Scientist: The target is a GSKIP domain-containing protein from Candida, and the binder is a nanobody, numbered sequentially along its chain.

Target sequence: MEVQQQIDELTTIYHEYRSFFPKCDLIVTPDASSSSNYILLTTHEGRSIKVSVALRGWYELTTTTQSQNVEKPFETFEALMQSISIDFQNRFGNELSNKLNQLLQQK

Starting design: QLQLVESGGGLVQAGGSLRLSCTASGSSDFMGWFRQGPGKEREFVAYINVANGGAYYADSVKGRFTISRDNAKNTLYLQMNSLKSEDTAVYYCAAIFRYLLRFRAVWGKGTRVTVSS

Predicted structure:
Amino acid sequence: MEVQQQIDELTTIYHEYRSFFPKCDLIVTPDASSSSNYILLTTHEGRSIKVSVALRGWYELTTTTQSQNVEKPFETFEALMQSISIDFQNRFGNELSNKLNQLLQQK
Amino acid sequence: QLQLVESGGGLVQAGGSLRLSCTASGSSDFMGWFRQGPGKEREFVAYINVANGGAYYADSVKGRFTISRDNAKNTLYLQMNSLKSEDTAVYYCAAIFRYLLRFRAVWGKGTRVTVSS
């Protein structure tokens, strides 16, 4: 995966989901390797993690002892976060229901 | 293009049961049932996550309705028990495609359910 493509994907996800977390920061170092770019977030459960994306998918970086970076990557950011955070599962489900209801009421 | 065909609607007495079916010509991220009662806007009934089978229900139907899917037949079901007159509506099958938090729905033509008192 090219570094700029990775940055664009991280940026899209950051802006889409930053409000789901009490803390969420996009960390970009454009002249470094792709392993230097990630989203640093804290879940409402209090877990702080670094997440990134490569050609093989979305994964958690191994900067904490509670995470396994050798696991099979997830196809989407949402799938990764649903595996880690029950609060994210609930917020995502609620937002889906709200957006579908809004779509029907507008049309 | 994805096509959806609903069936199983009809006339039923209050307290009775019906099972709706929806056959899809292709796959989607979610499938669901929506309904539109006389003089009302279309409302959410239930949806299912196709990948993991997780089901979600509107409060008005919890405990009475069950959504399920047969992956081999690509068919969505809605089992409706303990029917009430307020369940009278045209029921629409929907296939739902997601990108991030954005959704697009493809709708069936609907099947009519009438619950008589």
């Amino acid at each position: 995966m090219e570094v700029q493509q990775q940055i664009d994907e991280l940026t899209t996800i950051y802006h889409e989901y930053r409000s789901f977390f009490p803390k969420c920061d996009l960390i970009v170092t454009p002249d470094a390797s792709s392993s230097s770019n990630y989203i640093l977030l804290t879940t409402h459960e209090g877990r702080s993690i670094k997440v990134s994306v490569a050609l093989r998918g979305w994964y958690e970086l191994t900067t904490t002892t509670q995470s396994q970076n050798v696991e099979k990557p997830f196809e989407t950011f949402e799938a990764l976060m649903q595996s880690i955070s029950i609060d994210f599962q609930n917020r995502f489900g609620n937002e889906l229901s709200n957006k579908l209801n809004q779509l029907l009421q507008q049309k | 293009q994805l096509q959806l065909v609903e069936s199983g609607g009809g006339l039923v007495q209050a307290g009775g049961s019906l099972r709706l079916s929806c056959t899809a010509s292709g796959s989607s991220d979610f499938m669901g049932w929506f309904r539109q009662g006389p003089g009302k806007e279309r409302e959410f009934v239930a949806y299912i996550n196709v990948a993991n089978g997780g089901a979600y229900y509107a409060d008005s139907v919890k405990g009475r309705f069950t959504i399920s899917r047969d992956n081999a037949k690509n068919t969505l079901y809605l089992q409706m028990n303990s029917l009430k007159s307020e369940d009278t509506a045209v029921y629409y099958c929907a296939a739902i495609f997601r990108y991030l938090l954005r959704f697009r729905a493809v709708w069936g033509k609907g099947t009519r359910v009438t619950v008589s008192s």

How does this design sit on the target?

Colleague: The structures and binding outcomes are all computed, not measured. The binder's third loop lies against the target's helices. Binder L101 nestles among target E16, Y17, F20, F92 and E95, while binder F103 rests on target L96, K99 and L100. Binder F30 and I96 touch target L96 and L100, respectively, and binder F34, R42 and W107 meet target L104. Salt bridges join binder R98 to target E78 and binder R102 to target E16.

Scientist: Does L101N with R102H impair binding?

Colleague: Yes, predicted binding is impaired. Binder L101 has broad packing and a backbone hydrogen bond to target E16, which also pairs with binder R102. The variant has no reliable pose. Asparagine probably suits the aromatic surroundings less well, and mostly neutral histidine is a poor salt-bridge partner, but either change could be responsible.

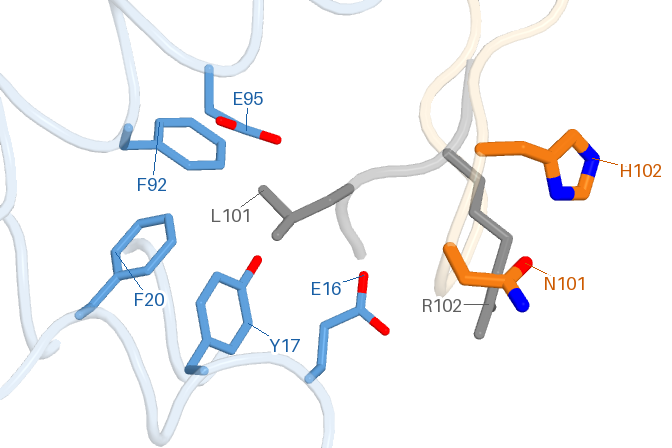
L101N and R102H laid onto the earlier pose near target E16, Y17, F20 and F92, with old side chains gray, new ones orange and target residues blue. In every panel, a dashed line is a polar contact in that particular model; the text goes by what most predictions agree on, which may be fewer bonds.

Scientist: Does Y99F with L100G make the binder stick better?

Colleague: No, it makes modelled binding worse. Binder Y99 only grazes target T12, while binder L100 lies against target E16. With both changed, the binder's placement is uncertain. Glycine removes a packing side chain and may loosen the loop, though the lost tyrosine hydroxyl could also matter.

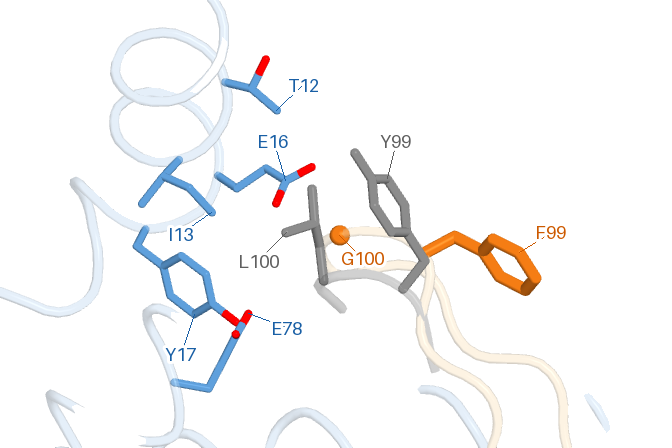
Y99F and L100G beside target T12, I13, E16 and Y17.

Scientist: Suppose I claim that R98Y binds better than the starting design. Do you agree?

Colleague: I disagree; it is predicted to bind worse. Binder R98 touches target F92 and pairs with target E78. Tyrosine cannot form that salt bridge, and its rigid ring may fit poorly, but there is no dependable pose to check this against.

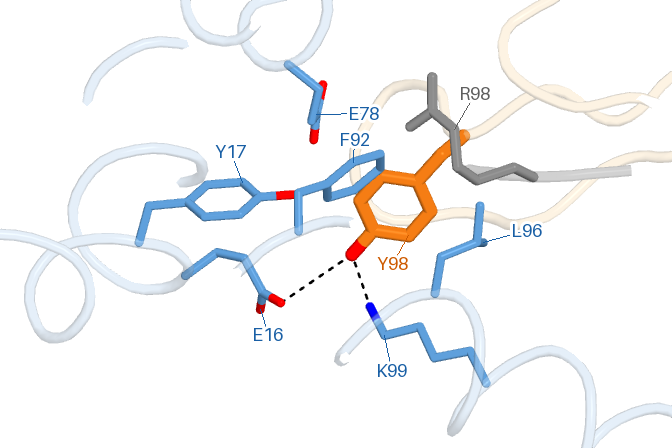
R98Y with target Y17, E78, F92 and L96.

Scientist: Which way does R98A with L100G shift affinity?

Colleague: Downward; predicted affinity drops, and the starting design remains the current lead. The changes strip away side chains that meet target E78, F92 and E16, and no clear binding arrangement emerges. Lost packing is a plausible cause, though I cannot divide it between the two.

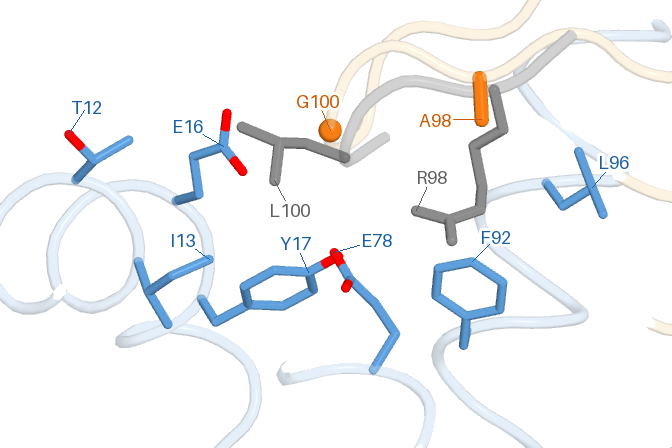
R98A and L100G near target E16, Y17, E78 and F92.

Scientist: Is A51K with R98S likely to be harmful?

Colleague: No, it is predicted to be highly beneficial, and both changes enter the current lead. Binder A51 has no lasting contact, whereas the long, positive K51 forms a salt bridge with E75 in a target loop. Binder S98 gives up the arginine's contacts with target E78 and F92. Elsewhere, binder F44 gains packing on target S97, binder I96 reaches target L96, and binder L101 adds a backbone hydrogen bond to target K99. The binder may be settling in more closely, but neither change can take the credit alone.

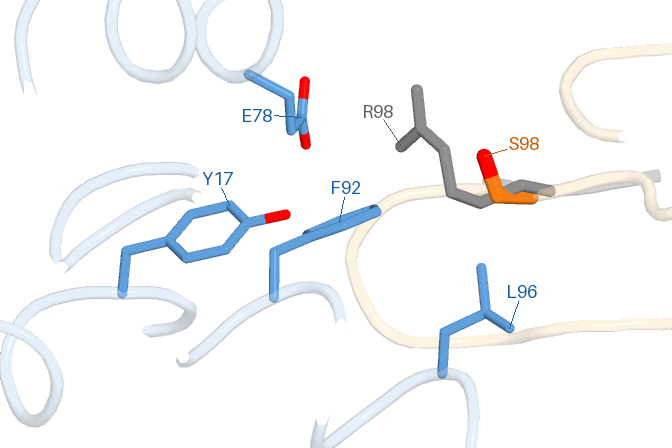
R98S with target Y17, E78, F92 and L96.

Scientist: Does K51N with L100G impair binding of the current lead?

Colleague: Yes, computed binding is severely impaired. Neutral asparagine cannot keep the salt bridge to target E75, and glycine has no side chain to lay against target E16. The variant cannot be placed reliably, and either loss could contribute.

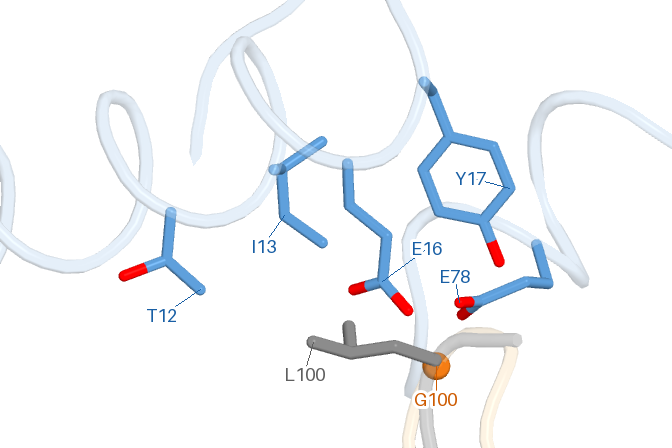
L100G beside target T12, I13, E16 and Y17.

Scientist: Does L100F with F103E make it stick better?

Colleague: No, predicted binding is far worse. In the current lead, binder L100 touches target E16, and binder F103 spreads across target F92, E95, L96, K99 and L100. The new contacts are uncertain. Glutamate would bring a negative charge into a largely hydrophobic patch beside target E95, which seems costly, though the bulkier binder F100 may also hurt.

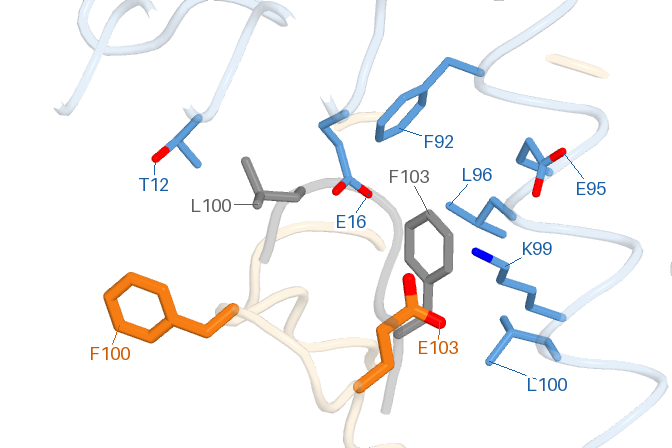
L100F and F103E laid onto the earlier pose near target E16, F92, E95, L96 and K99.

Scientist: My next claim is that N52T with F103I beats the current lead. Agree or disagree?

Colleague: Disagree; it is expected to bind far worse. Binder N52 merely brushes target Q82, whereas binder F103 is central to the packing. No trustworthy pose results. I suspect the missing ring, but this round does not separate the changes.

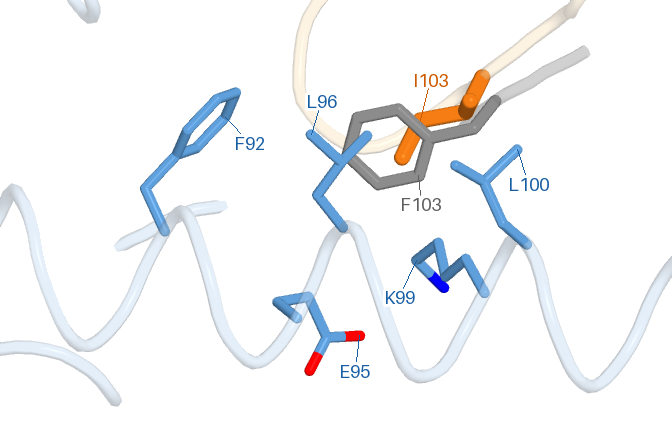
F103I with target F92, E95, L96, K99 and L100.

Scientist: Predict the direction in which I96F shifts affinity.

Colleague: Downward; modelled affinity drops steeply. Binder I96 fits against target L96 and L100, and the phenylalanine variant finds no convincing position. Both side chains are hydrophobic, so the likely trouble is shape: a large, flat ring may crowd those leucines.

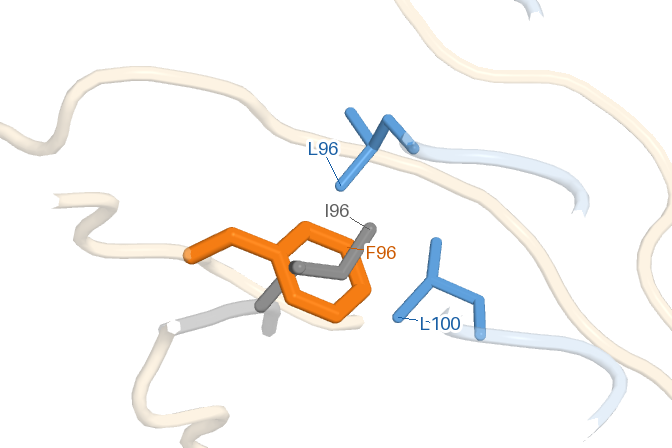
I96F beside target L96 and L100.

Scientist: Is F103I alone likely to be harmful?

Colleague: Yes, it is predicted to be very harmful, even with binder N52 intact. The ring's contacts along the target helix, from F92 to L100, give way to an uncertain pose. Isoleucine is hydrophobic too, but its shorter, branched shape probably cannot cover the same surface.

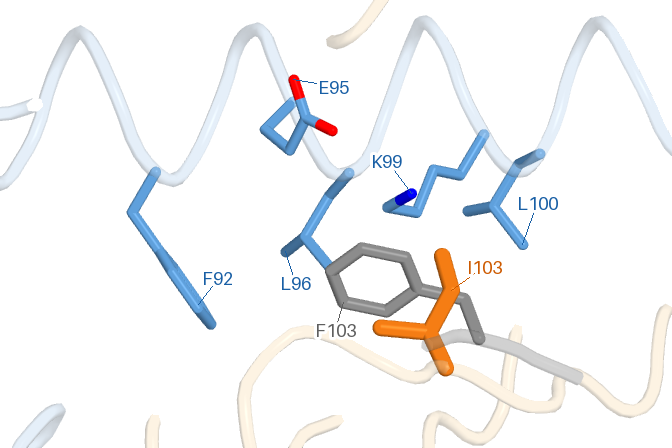
F103I against target F92, E95, L96, K99 and L100.

Scientist: Does Y56R impair binding?

Colleague: No, it improves predicted binding and joins the current lead. Binder Y56 leans on target Q89, whereas the arginine hydrogen-bonds to target N90 and N94 and lies against target N90 and G93. Its reach and multiple hydrogen-bond donors seem to suit this polar stretch of helix. The gain comes even though binder Y47 loses its hydrogen bond to the backbone of target G93.

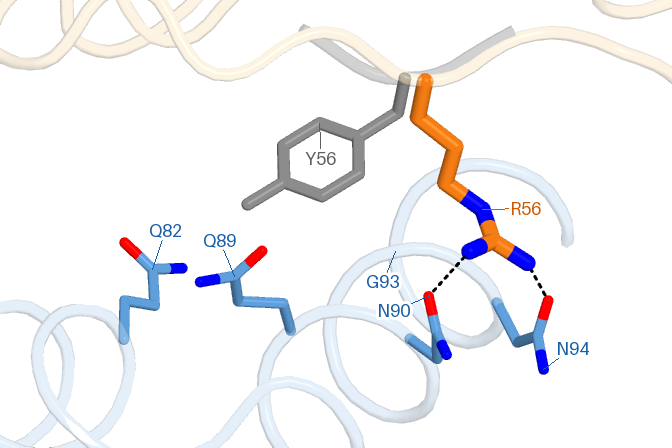
Y56R with target Q89, N90, G93 and N94.

Scientist: In your view, does F30Y make the binder stick better?

Colleague: Yes, computed binding improves, and the change is carried forward. Binder Y30 keeps the ring's packing against target F92 and L96, and its hydroxyl adds a hydrogen bond to target Q82. Tyrosine appears to suit a spot where hydrophobic surface borders a polar side chain.

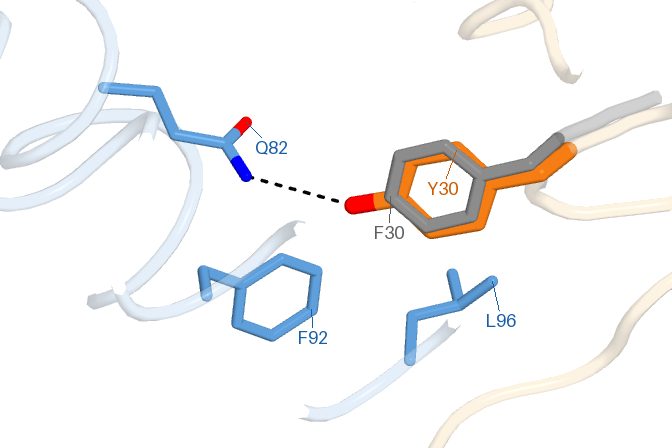
F30Y beside target Q82, F92 and L96.

Scientist: Say I claim that N49D with K51A is a better binder than the current lead.

Colleague: I disagree; it is predicted to bind far worse. Binder residue 49 only skims target Q82, whether as asparagine or aspartate, while binder A51 loses the salt bridge to target E75. That points toward the lysine, but the aspartate's added negative charge could contribute too.

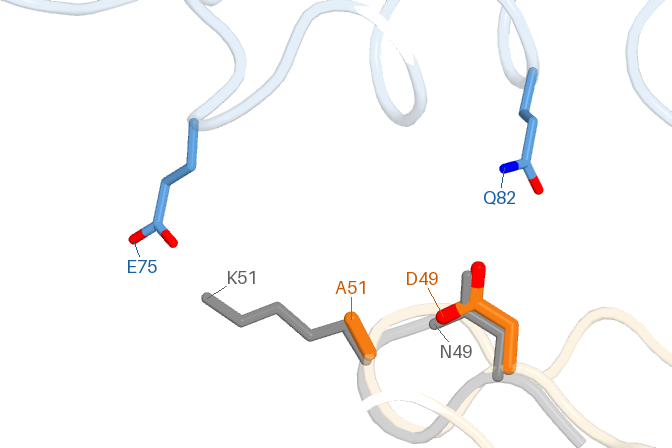
N49D and K51A near target E75 and Q82.

Scientist: Which way does Y30N move affinity?

Colleague: Downward; predicted affinity falls sharply. Binder Y30 bonds to target Q82 and covers target F92 and L96, whereas asparagine scarcely reaches that leucine. Binder F103 also loses contact with target L100. A polar group is apparently of little use here without the ring's reach and surface.

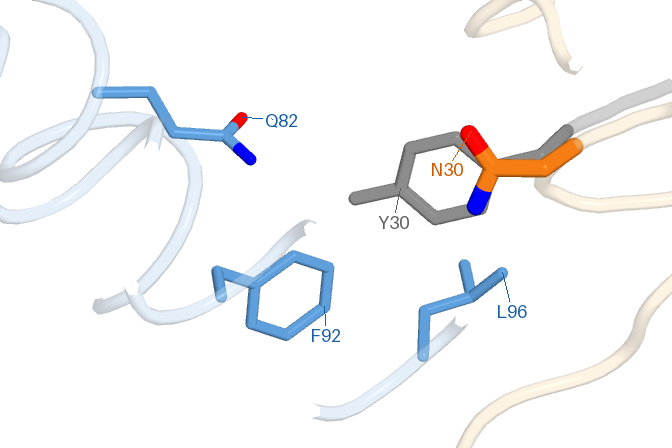
Y30N with target Q82, F92 and L96.

Scientist: Is Y99Q with A105N likely to harm binding?

Colleague: Yes, the predicted harm is large. Neither binder Y99 nor A105 touches the target consistently in the current lead, and the variant has no settled pose, so the contacts do not explain this result.

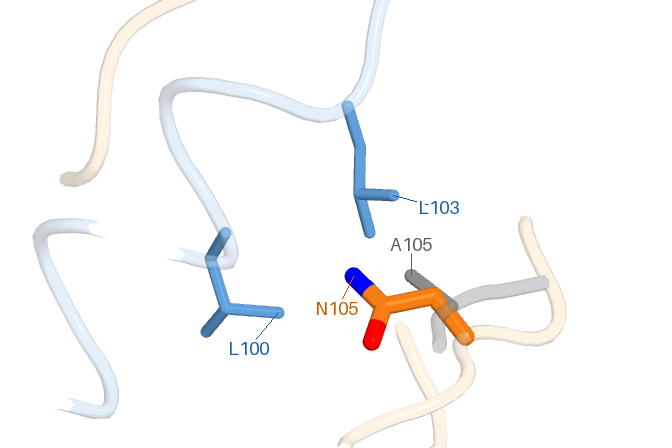
A105N near target L100 and L103.

Scientist: Does F103H impair binding?

Colleague: Yes, modelled binding is badly impaired. Phenylalanine covers the patch around target F92, L96 and L100, while the histidine variant cannot be positioned with confidence. Histidine keeps a flat ring but is smaller and more polar. Together with the isoleucine result, this suggests the site needs both a broad ring and hydrophobicity.

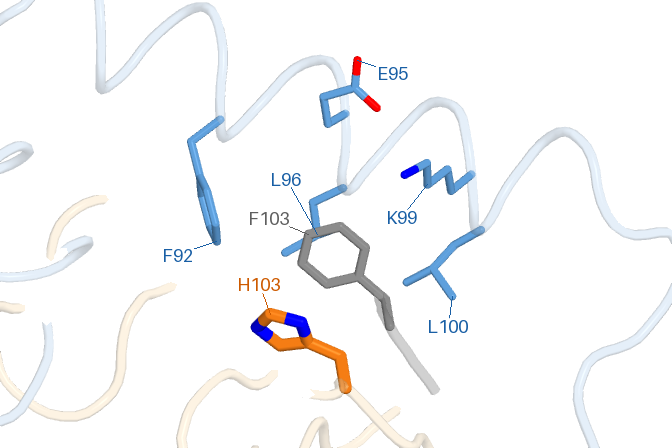
F103H laid onto the earlier pose beside target F92, E95, L96, K99 and L100.

Scientist: Does Y47F make the binder stick better?

Colleague: No, it makes predicted binding far worse. Either ring rests on target G93 and L96, and the tyrosine's hydrogen bond to the target backbone is already absent after Y56R. The hydroxyl seems to matter, but the contacts do not show why.

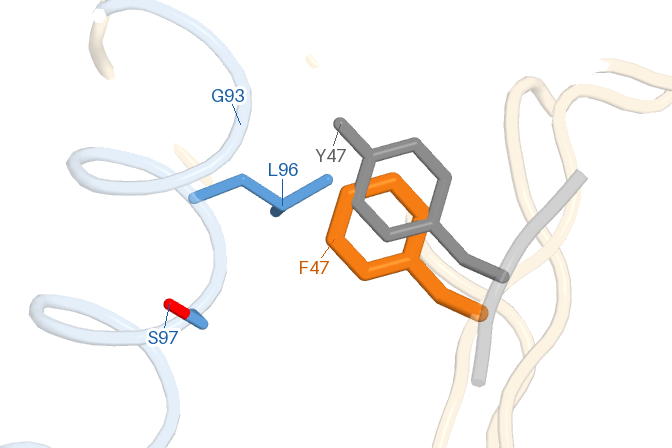
Y47F with target G93, L96 and S97.

Scientist: Which design comes out best overall?

Colleague: The one carrying F30Y, A51K, Y56R and R98S. It is predicted to bind far better than the start, and its interface is modelled with confidence.

Final design: QLQLVESGGGLVQAGGSLRLSCTASGSSDYMGWFRQGPGKEREFVAYINVKNGGARYADSVKGRFTISRDNAKNTLYLQMNSLKSEDTAVYYCAAIFSYLLRFRAVWGKGTRVTVSS

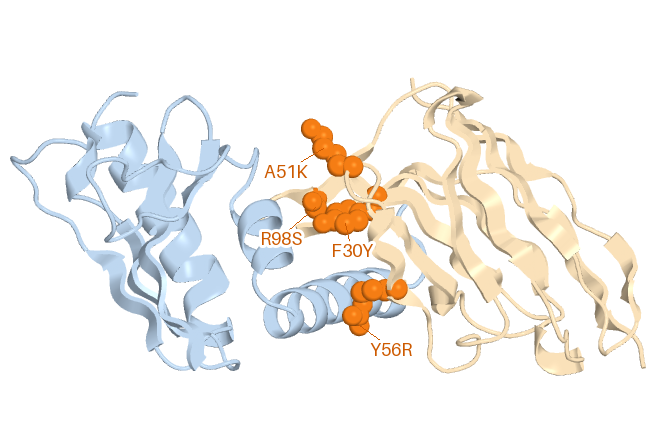
The whole final complex, with the target pale blue, the binder pale orange and side chains that differ from the start as orange spheres.

Scientist: So what does this target want from a binder?

Colleague: The predictions favor closely fitted hydrophobic packing along the target helix bearing F92, L96 and L100. On the binder, that means phenylalanine at 103, isoleucine at 96, and tyrosines at 47 and 30, the latter also bonding to target Q82. Binder leucines at 100 and 101 extend the interface to target E16 and Y17.

Around that core, they favor long, positive binder side chains: lysine at 51 for target E75, and arginine at 56 for target N90 and N94. Serine at binder 98 works alongside that lysine, though the support for this pair, and for the two leucines, comes only from combined changes.

They disfavor smaller or more polar residues at binder 103, a short polar one at 30, phenylalanine at 96 or 47, and tyrosine at 98. Every variant with glycine at binder 100 also fares worse. Even loop residues with no lasting target contact, such as binder Y99 and A105, should not be assumed free to change.